# Designing a nanobody against ribosomal protein uL23

The target is large ribosomal subunit protein uL23 from unclassified Candidatus Melainabacteria, possibly just one domain of it.

Target sequence: MAKNISDIIIKPLITEKSTALSQFNKYTFEVAKDASKSAIKNAFEVIFPDRKIKGIQTIKIKGHRRRTKAGYKLPIDSKKAVLTIEGPRIEYFPEVS

Starting nanobody: QVQLQESGGGLVQPGGSLRLSCAASGDFSSIDVVGWYRQAPGHQRELVAVKVSDGFITYTESVKGRFTISRDNARKMVYLQMNSLKPEDTAVYYCNANTYRIYGDKPYYKAYWGQGTQVTVSS

Computed backbone of the complex, before any changes:
Amino acid sequence: MAKNISDIIIKPLITEKSTALSQFNKYTFEVAKDASKSAIKNAFEVIFPDRKIKGIQTIKIKGHRRRTKAGYKLPIDSKKAVLTIEGPRIEYFPEVS
Amino acid sequence: QVQLQESGGGLVQPGGSLRLSCAASGDFSSIDVVGWYRQAPGHQRELVAVKVSDGFITYTESVKGRFTISRDNARKMVYLQMNSLKPEDTAVYYCNANTYRIYGDKPYYKAYWGQGTQVTVSS
């Protein structure tokens, strides 16, 4: 089955740590858990064709159950990618309807 | 195949607003990433805004808070609302659309560009 960009690059992660890393041109994204480094790199080159990706690190994130009023949700594993990208600082915004 | 045509450029005073439109023909539903780029004379083309389908939006810092990218799939349109325009926003603005797929480990990539629309902000 073919995967598109949304199946590989899910969303930017905005935390204290990722914000601090952005000062060193390192940007953190949630990515598909089964995405390879090369698939992630190719997807970012489509999104940011005027940027050179110097490096990429991937980190698996184990899911956890959480209590809701409807019961427990199933654990969902994820992966994050920290990309070192040349060029002007990149700033992200959630989609606004 | 997708073809893109920009419109809505023109001459505007500082502080004014313009809405750029990008009409797509062809298979717009296959497009994963839409964007707006601009090029001033003597400069390289630079990113203005990028919108990833079902994902996130990014803007270059100089337009943050002033410009808004949007996409209308039913009308096959991409828009750039430009508010609080400044003389440094003067450029030809280009609509961009990209398709990206991975078949196993084999990527497929196709980029589409419009011909551009001139935006001039008088000083």
């Amino acid at each position: 089955m073919a995967k598109n960009i949304s199946d590989i690059i899910i969303k930017p992660l905005i935390t204290e740590k990722s914000t601090a890393l952005s000062q060193f041109n390192k940007y953190t994204f949630e990515v598909a858990k089964d995405a390879s480094k090369s698939a992630i790199k190719n997807a970012f080159e489509v999104i940011f064709p005027d940027r050179k990706i110097k490096g990429i690190q991937t980190i698996k994130i184990k899911g956890h159950r959480r209590r809701t009023k409807a019961g427990y949700k199933l654990p969902i594993d994820s992966k994050k990618a920290v990309l070192t990208i040349e060029g002007p600082r990149i700033e992200y915004f959630p989609e606004v309807s | 195949q997708v073809q893109l045509q920009e419109s809505g450029g023109g001459l505007v005073q500082p502080g004014g607003s313009l809405r750029l439109s990008c009409a797509a023909s062809g298979d717009f539903s296959s497009i994963d990433v839409v964007g707006w780029y601009r090029q001033a004379p003597g400069h390289q083309r630079e990113l203005v805004a990028v919108k990833v389908s079902d994902g996130f939006i990014t803007y270059t810092e100089s337009v943050k808070g002033r410009f808004t990218i949007s996409r209308d799939n039913a009308r096959k349109m991409v828009y750039l609302q430009m508010n609080s325009l400044k003389p440094e926003d003067t450029a030809v603005y280009y609509c961009n659309a990209n398709t990206y797929r991975i078949y196993g480990d084999k990527p497929y990539y196709k980029a589409y560009w419009g011909q551009g629309t001139q935006v001039t902000v008088s000083s």

The site spans the target's N-terminal segment, a helix bearing Asn42, Val46 and Ile47, and neighbouring strands, one of which carries Glu91 and Phe93 and leads to Glu95. Numbering is sequential along each chain and follows no antibody scheme.

Every structure and binding effect described here is computed, and nothing has been measured. Each trial mutates the parent sequence, meaning the best design so far, and is compared with it.

## The polar edges of the site

Trial 1 makes Y109K in CDR3, where the tyrosine rests on the target's Val46. Predicted affinity rises, and the variant becomes the parent sequence. Lys109 keeps that contact, hydrogen bonds to Asn42 and forms a salt bridge with Glu45. Lysine probably suits this spot because its carbon chain can lie on valine while its charged tip reaches polar partners.

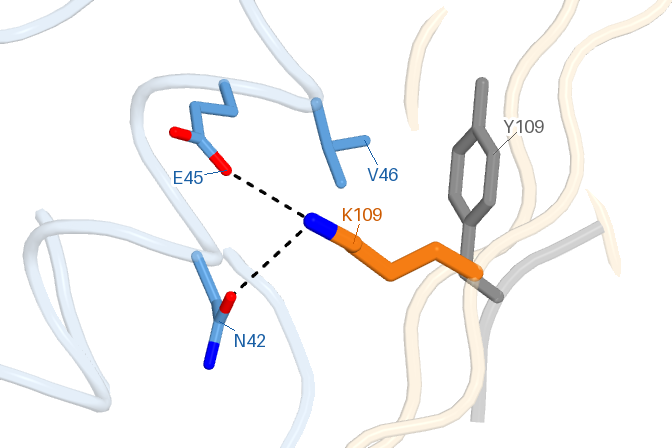
Y109K beside the target's Asn42, Glu45 and Val46, with the old side chain gray, the new one orange and target residues blue. In every panel, a dashed line is a polar contact in that particular model; the text follows the consensus of the predictions, so the two can differ.

In trial 2, D54R replaces a CDR2 aspartate that has no consistent target contact. The modelled interface improves greatly, and the mutation is carried forward. Arg54 and the neighbouring Gly55 both hydrogen bond through their backbones to the target's Glu95, while the binder's Lys51 and Arg45 gain salt bridges to Glu95 and Asp50, respectively. Trading negative for positive charge may help the loop settle against this acidic part of the target.

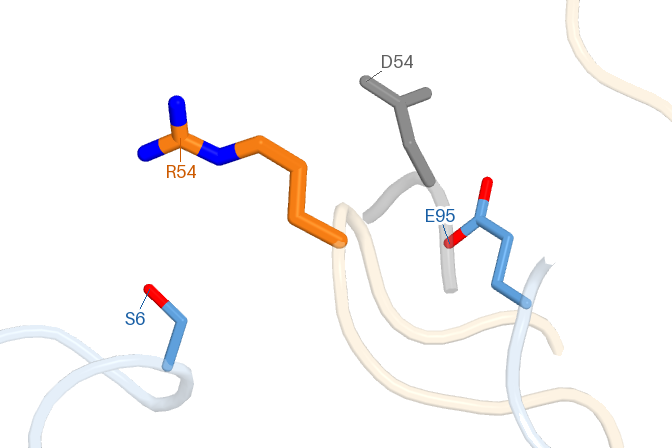
D54R near the target's Ser6 and Glu95, with the old binder laid onto the new pose.

## CDR1 and CDR2 around the target's Ile47

Trial 3 tests V33T at a CDR1 valine that packs against the target's Ile47. The mutation is predicted to destabilize the complex strongly. Thr33 only grazes Ile5, Val46 and Ile47. The two side chains are similar in shape, so the likely cost is a hydroxyl among hydrocarbon neighbours.

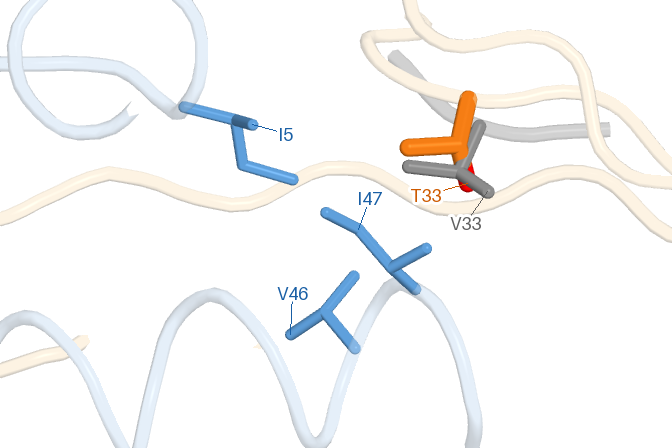
V33T with the target's Ile5, Val46 and Ile47.

Trial 4 combines F56E in CDR2 with Y100M in CDR3. Phe56 lies against the target's Pro12, Phe29 and Ile47, and Tyr100 against Ile5, Ile8, Asn42, Ala43 and Val46. Predicted affinity falls steeply, and no reliable binding arrangement emerges. A carboxylate in a nonpolar hollow is a plausible cause, but the two mutations cannot be separated.

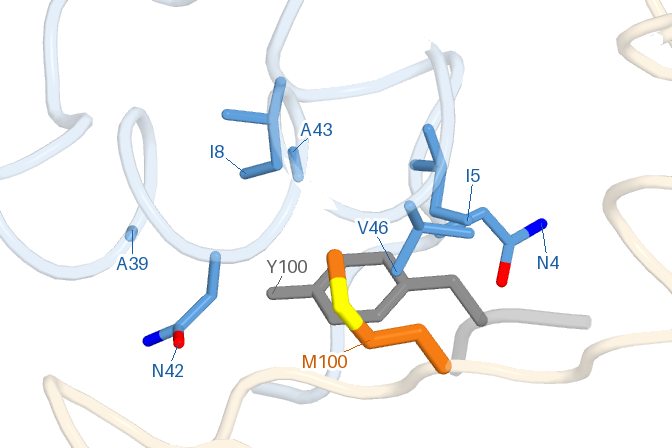
Y100M with target residues including Ile5, Ile8, Asn42, Ala43 and Val46.

V52L, in trial 5, enlarges a CDR2 valine that also touches the target's Ile47. The modelled interface deteriorates sharply. Leu52 reaches both Ile5 and Ile47, but the binder loses its links from Arg45 to Asp50, Arg54 to Glu95 and Ile57 to Phe93. The extra bulk may nudge CDR2 out of place.

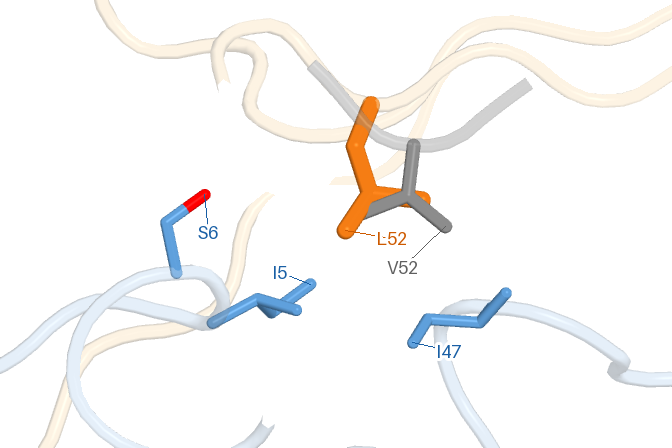
V52L with the target's Ile5, Ser6 and Ile47.

Trial 6 returns to the binder's Val33, which rests on Ile47, with V33A. This is predicted to be highly damaging. Ala33 loses Ile47 and merely brushes the target's Ile5, suggesting that a nonpolar side chain here must also be large enough to fill the space.

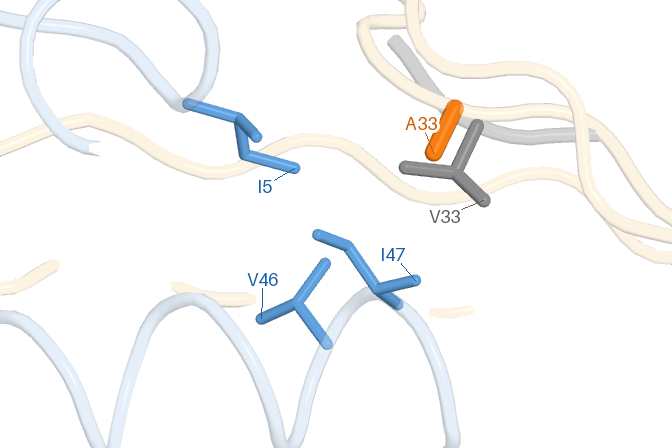
V33A with the target's Ile5, Val46 and Ile47.

Trial 7 pairs D32I with R54Y. Asp32 in CDR1 lightly touches the target's Asn4 and Ile5, and Arg54 bonds through its backbone to Glu95. The pair is predicted to destabilize the complex severely. Ile32 packs on Ile5, while Tyr54 hydrogen bonds to the Ile9 backbone and meets Ile9, Pro12 and Ile47. The binder shifts, and its framework residues Tyr37 and Arg45 lose their hold on the target's Pro49 and Asp50. The new packing apparently fails to repay that shift, though neither mutation can be singled out.

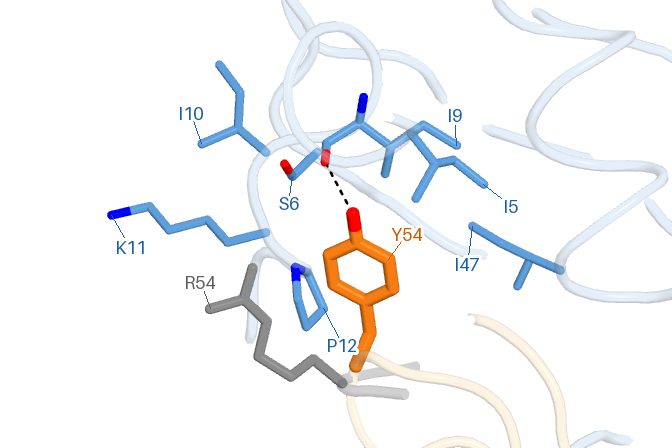
R54Y near the target's Ile9, Pro12 and Ile47, with the old binder laid onto the new pose.

## CDR2 along the target's strands, and CDR3 on the helix

In trial 8, F56M replaces the ring that sits on the target's Pro12, Phe29 and Ile47. There is a large fall in predicted affinity. Met56 touches the same residues, yet the links from the binder's Arg45, Arg54 and Ile57 to Asp50, Glu95 and Phe93 disappear. A rigid ring may brace the loop in a way that a flexible chain cannot.

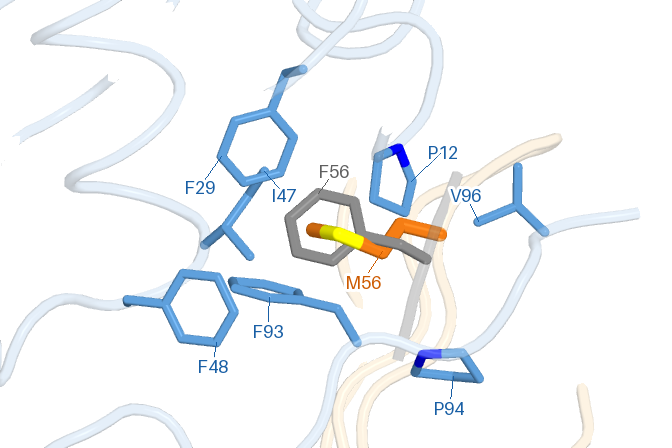
F56M with target residues including Pro12, Phe29 and Ile47.

Trial 9 introduces T58H in CDR2, where threonine contacts the target's Phe48, Ile90 and Tyr92. The modelled interface deteriorates markedly. His58 keeps Phe48 and Ile90 and hydrogen bonds to the Glu91 backbone, but the framework contacts with the target's Pro49 and Asp50 are lost. The ring is probably too bulky for this position.

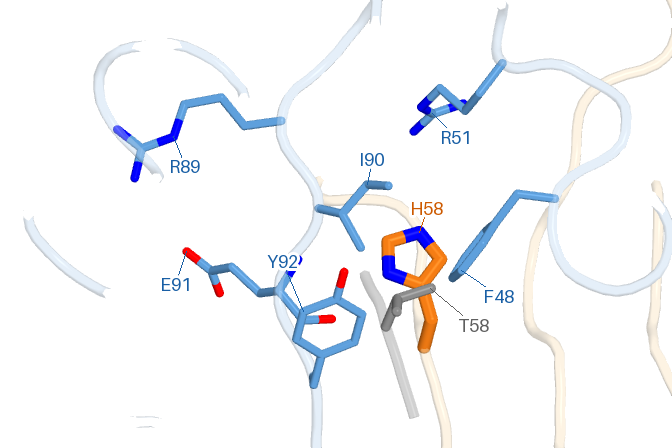
T58H with target residues including Phe48, Ile90, Glu91 and Tyr92.

Trial 10 makes T58A and Y100L together. Thr58 touches the target's Phe48, Ile90 and Tyr92, while Tyr100 covers Ile5, Ile8, Asn42, Ala43 and Val46. The combination is predicted to be advantageous, and both mutations enter the parent sequence. Ala58 packs on Tyr92, and Leu100 keeps all of the tyrosine's partners except Ile8. The binder's Ile102 and Lys109 add packing on Ala39 and Asn42. Smaller nonpolar side chains may allow a closer fit, but the contribution of each is unknown.

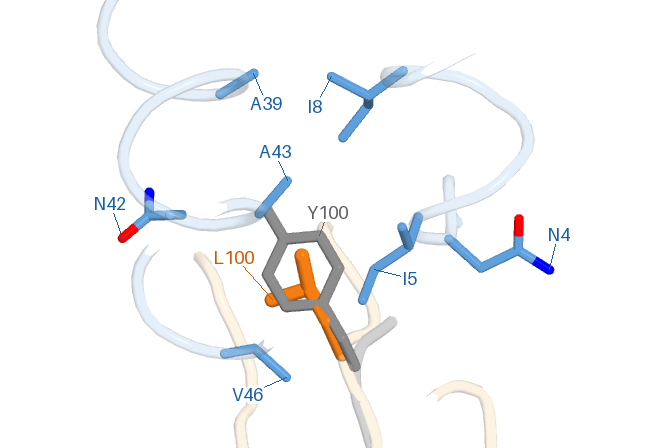
Y100L with target residues including Ile5, Ile8, Asn42, Ala43 and Val46.

Trial 11 joins V52M to N98F. Val52 rests on the target's Ile47, and Asn98 in CDR3 both packs on Val46 and hydrogen bonds to its backbone. Predicted affinity falls. Met52 trades Ile47 for Ile5, Ser6 and Ile9, while Phe98 still touches Val46 but cannot make the hydrogen bond. Either loss could be responsible.

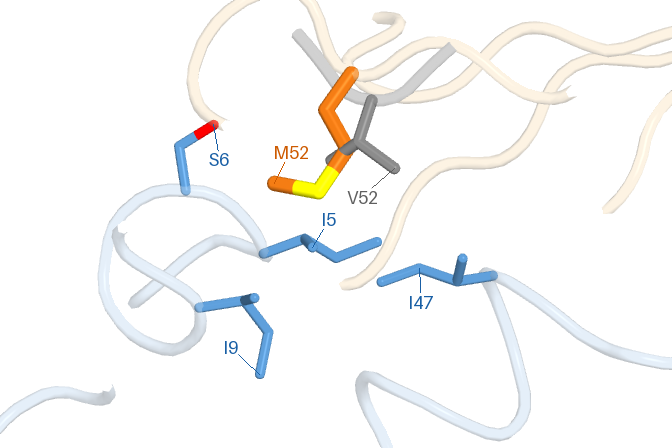
V52M with the target's Ile5, Ser6, Ile9 and Ile47.

F56I and Y59W make up trial 12. In this parent sequence, Phe56 contacts the target's Pro12, Phe29, Ile47 and Phe48, while Tyr59 pairs backbones with Glu91 and leans on Phe93. The result is predicted to be very damaging. Trp59 preserves both interactions, whereas Ile56 retains only Pro12 and Phe29. An underfilled hollow seems the likelier cause, although the tryptophan is not tested alone.

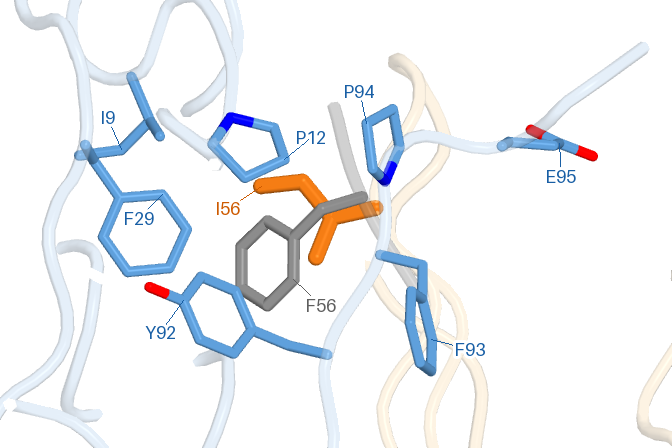
F56I with target residues including Pro12, Phe29 and Phe93.

## The nonpolar patch and the target's N-terminal segment

Trial 13 applies V33L to the CDR1 valine on the target's Ile47. The mutation is predicted to destabilize the complex. Leu33 reaches Ile5, Val46 and Ile47, but CDR3 loses the Asn98 hydrogen bond and the packing of Leu100 on Asn42 and Arg101 on Asn4. Leucine may crowd that loop, which would make valine the best fit among the residues tried.

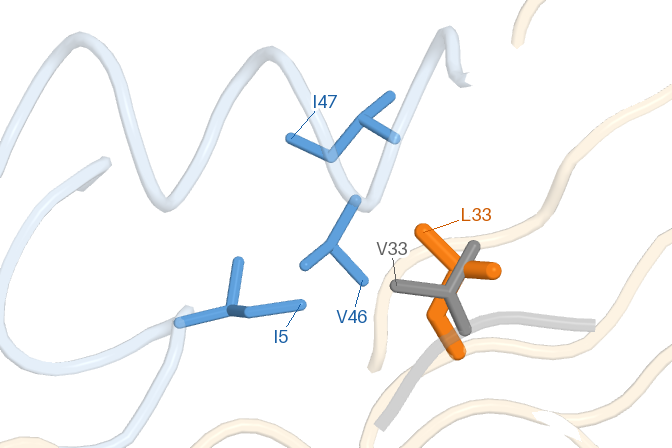
V33L with the target's Ile5, Val46 and Ile47.

In trial 14, D32E lengthens the aspartate that lies against the target's Ile5. The change is predicted to be tolerated, with no clear gain, so Asp32 stays. Glu32 touches Asn4 and Ile5 and hydrogen bonds to the Ile5 backbone, while the binder's Arg101 loses Ala2. These small changes may offset one another.

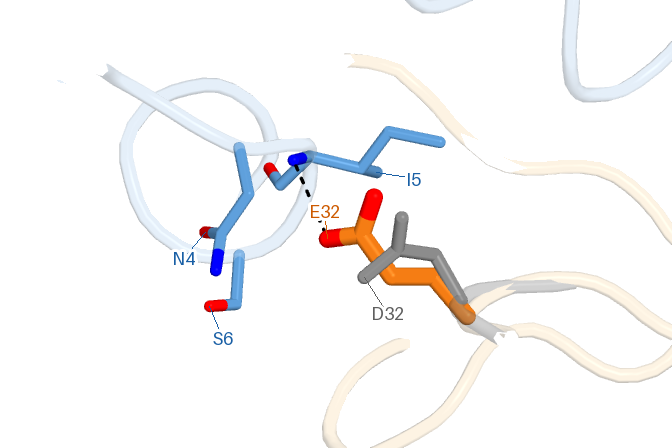
D32E with the target's Asn4, Ile5 and Ser6.

Trial 15 makes F56Q, replacing the ring that contacts the target's Pro12, Phe29, Ile47 and Phe48. Predicted affinity drops substantially. Gln56 hydrogen bonds to the Ile10 backbone but keeps only Pro12 as a packing partner. A polar bond seems a poor exchange for broad aromatic packing.

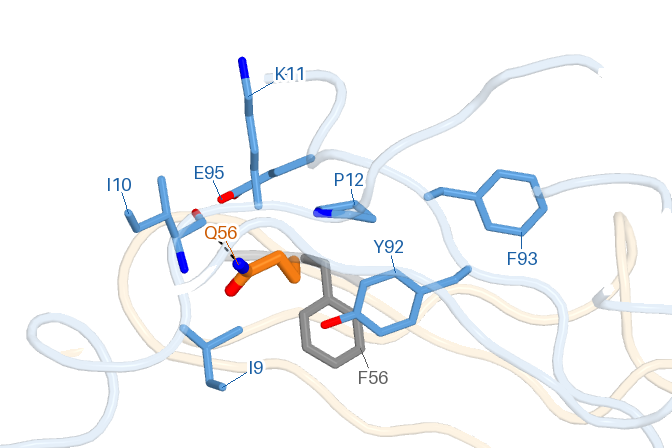
F56Q with target residues including Ile10, Pro12 and Tyr92.

V50G, in trial 16, removes a CDR2 side chain that just skims the target's Ile47 and Phe48. The modelled interface deteriorates. Gly50 makes no lasting contact, and the binder's Ala58 comes away from Tyr92. Valine may matter mainly by supporting the binder's own strand, which glycine would loosen.

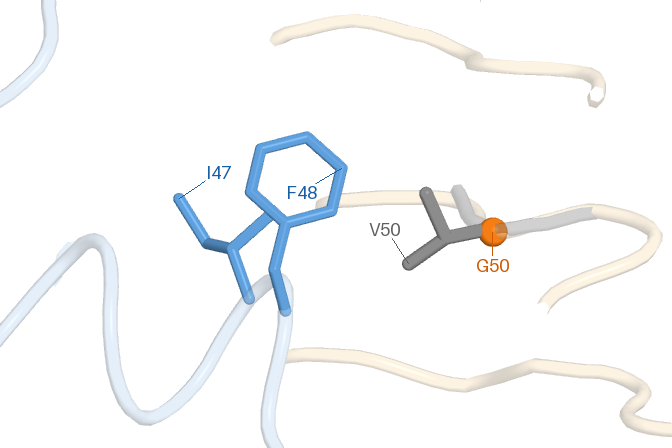
V50G with the target's Ile47 and Phe48.

Trial 17 combines V33L with R54D. Val33 packs on the target's Ile47, and Arg54 hydrogen bonds to Ser6 and, through its backbone, to Glu95. The pair is predicted to be damaging. Leu33 touches Val46 and Ile47, while Asp54 keeps the Glu95 bond but loses Ser6. V33L alone is also unfavorable, so the cost of the aspartate is unclear. That backbone bond evidently does not require arginine, and the contacts only partly explain the large gain in trial 2.

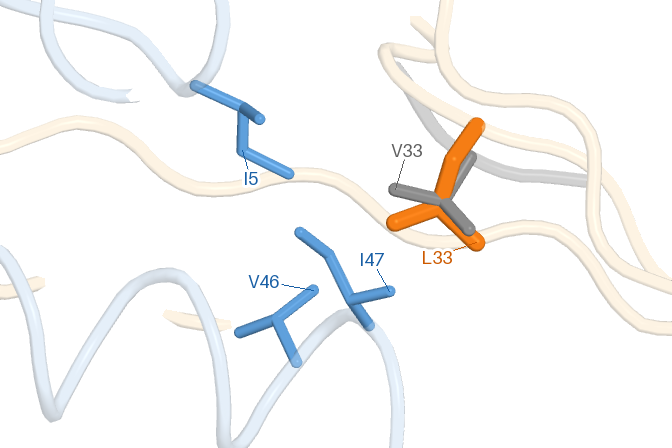
V33L with the target's Ile5, Val46 and Ile47.

## What the target wants from a binder

The best design comes from trial 10 and carries D54R, T58A, Y100L and Y109K. Its modelled interface is confident, and its predicted affinity is far above that of the starting nanobody.

Final nanobody: QVQLQESGGGLVQPGGSLRLSCAASGDFSSIDVVGWYRQAPGHQRELVAVKVSRGFIAYTESVKGRFTISRDNARKMVYLQMNSLKPEDTAVYYCNANTLRIYGDKPYKKAYWGQGTQVTVSS

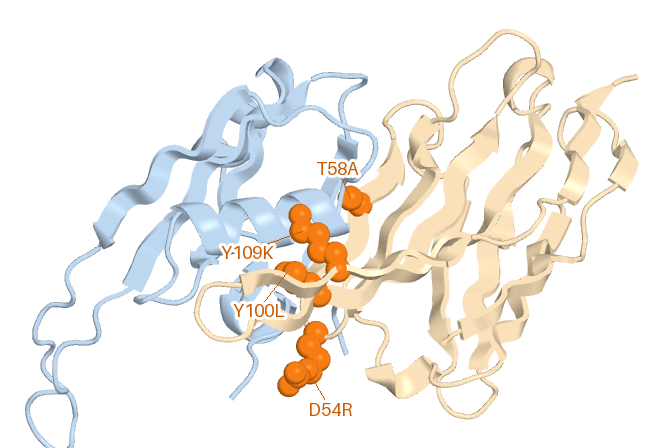
The whole final complex, with the target pale blue, the binder pale orange and side chains that differ from the start as orange spheres.

The predictions favor a closely fitted nonpolar centre. The binder's Phe56 fills the hollow formed by the target's Pro12, Phe29, Ile47 and Phe48, and every variant replacing it fares much worse. Valines at binder positions 33 and 52 suit Ile47, with Val50 in support. Ala58 on Tyr92 and Leu100 on Ile5 and the helix are favored as a pair.

Around that centre, the predictions favor positive side chains near the target's acids: Lys109 at Glu45, and Lys51 and Arg54 near Glu95. The best design also keeps CDR2 backbone pairing with Glu91, Phe93 and Glu95, and the Asn98 hydrogen bond to Val46. Binder position 32 accepts either acidic residue.

The changes to avoid are polar groups at binder positions 33 and 56, smaller side chains at 33 and 50, and added bulk at 33, 52 and 58. In these models, a new local contact seldom helps when established ones are lost elsewhere.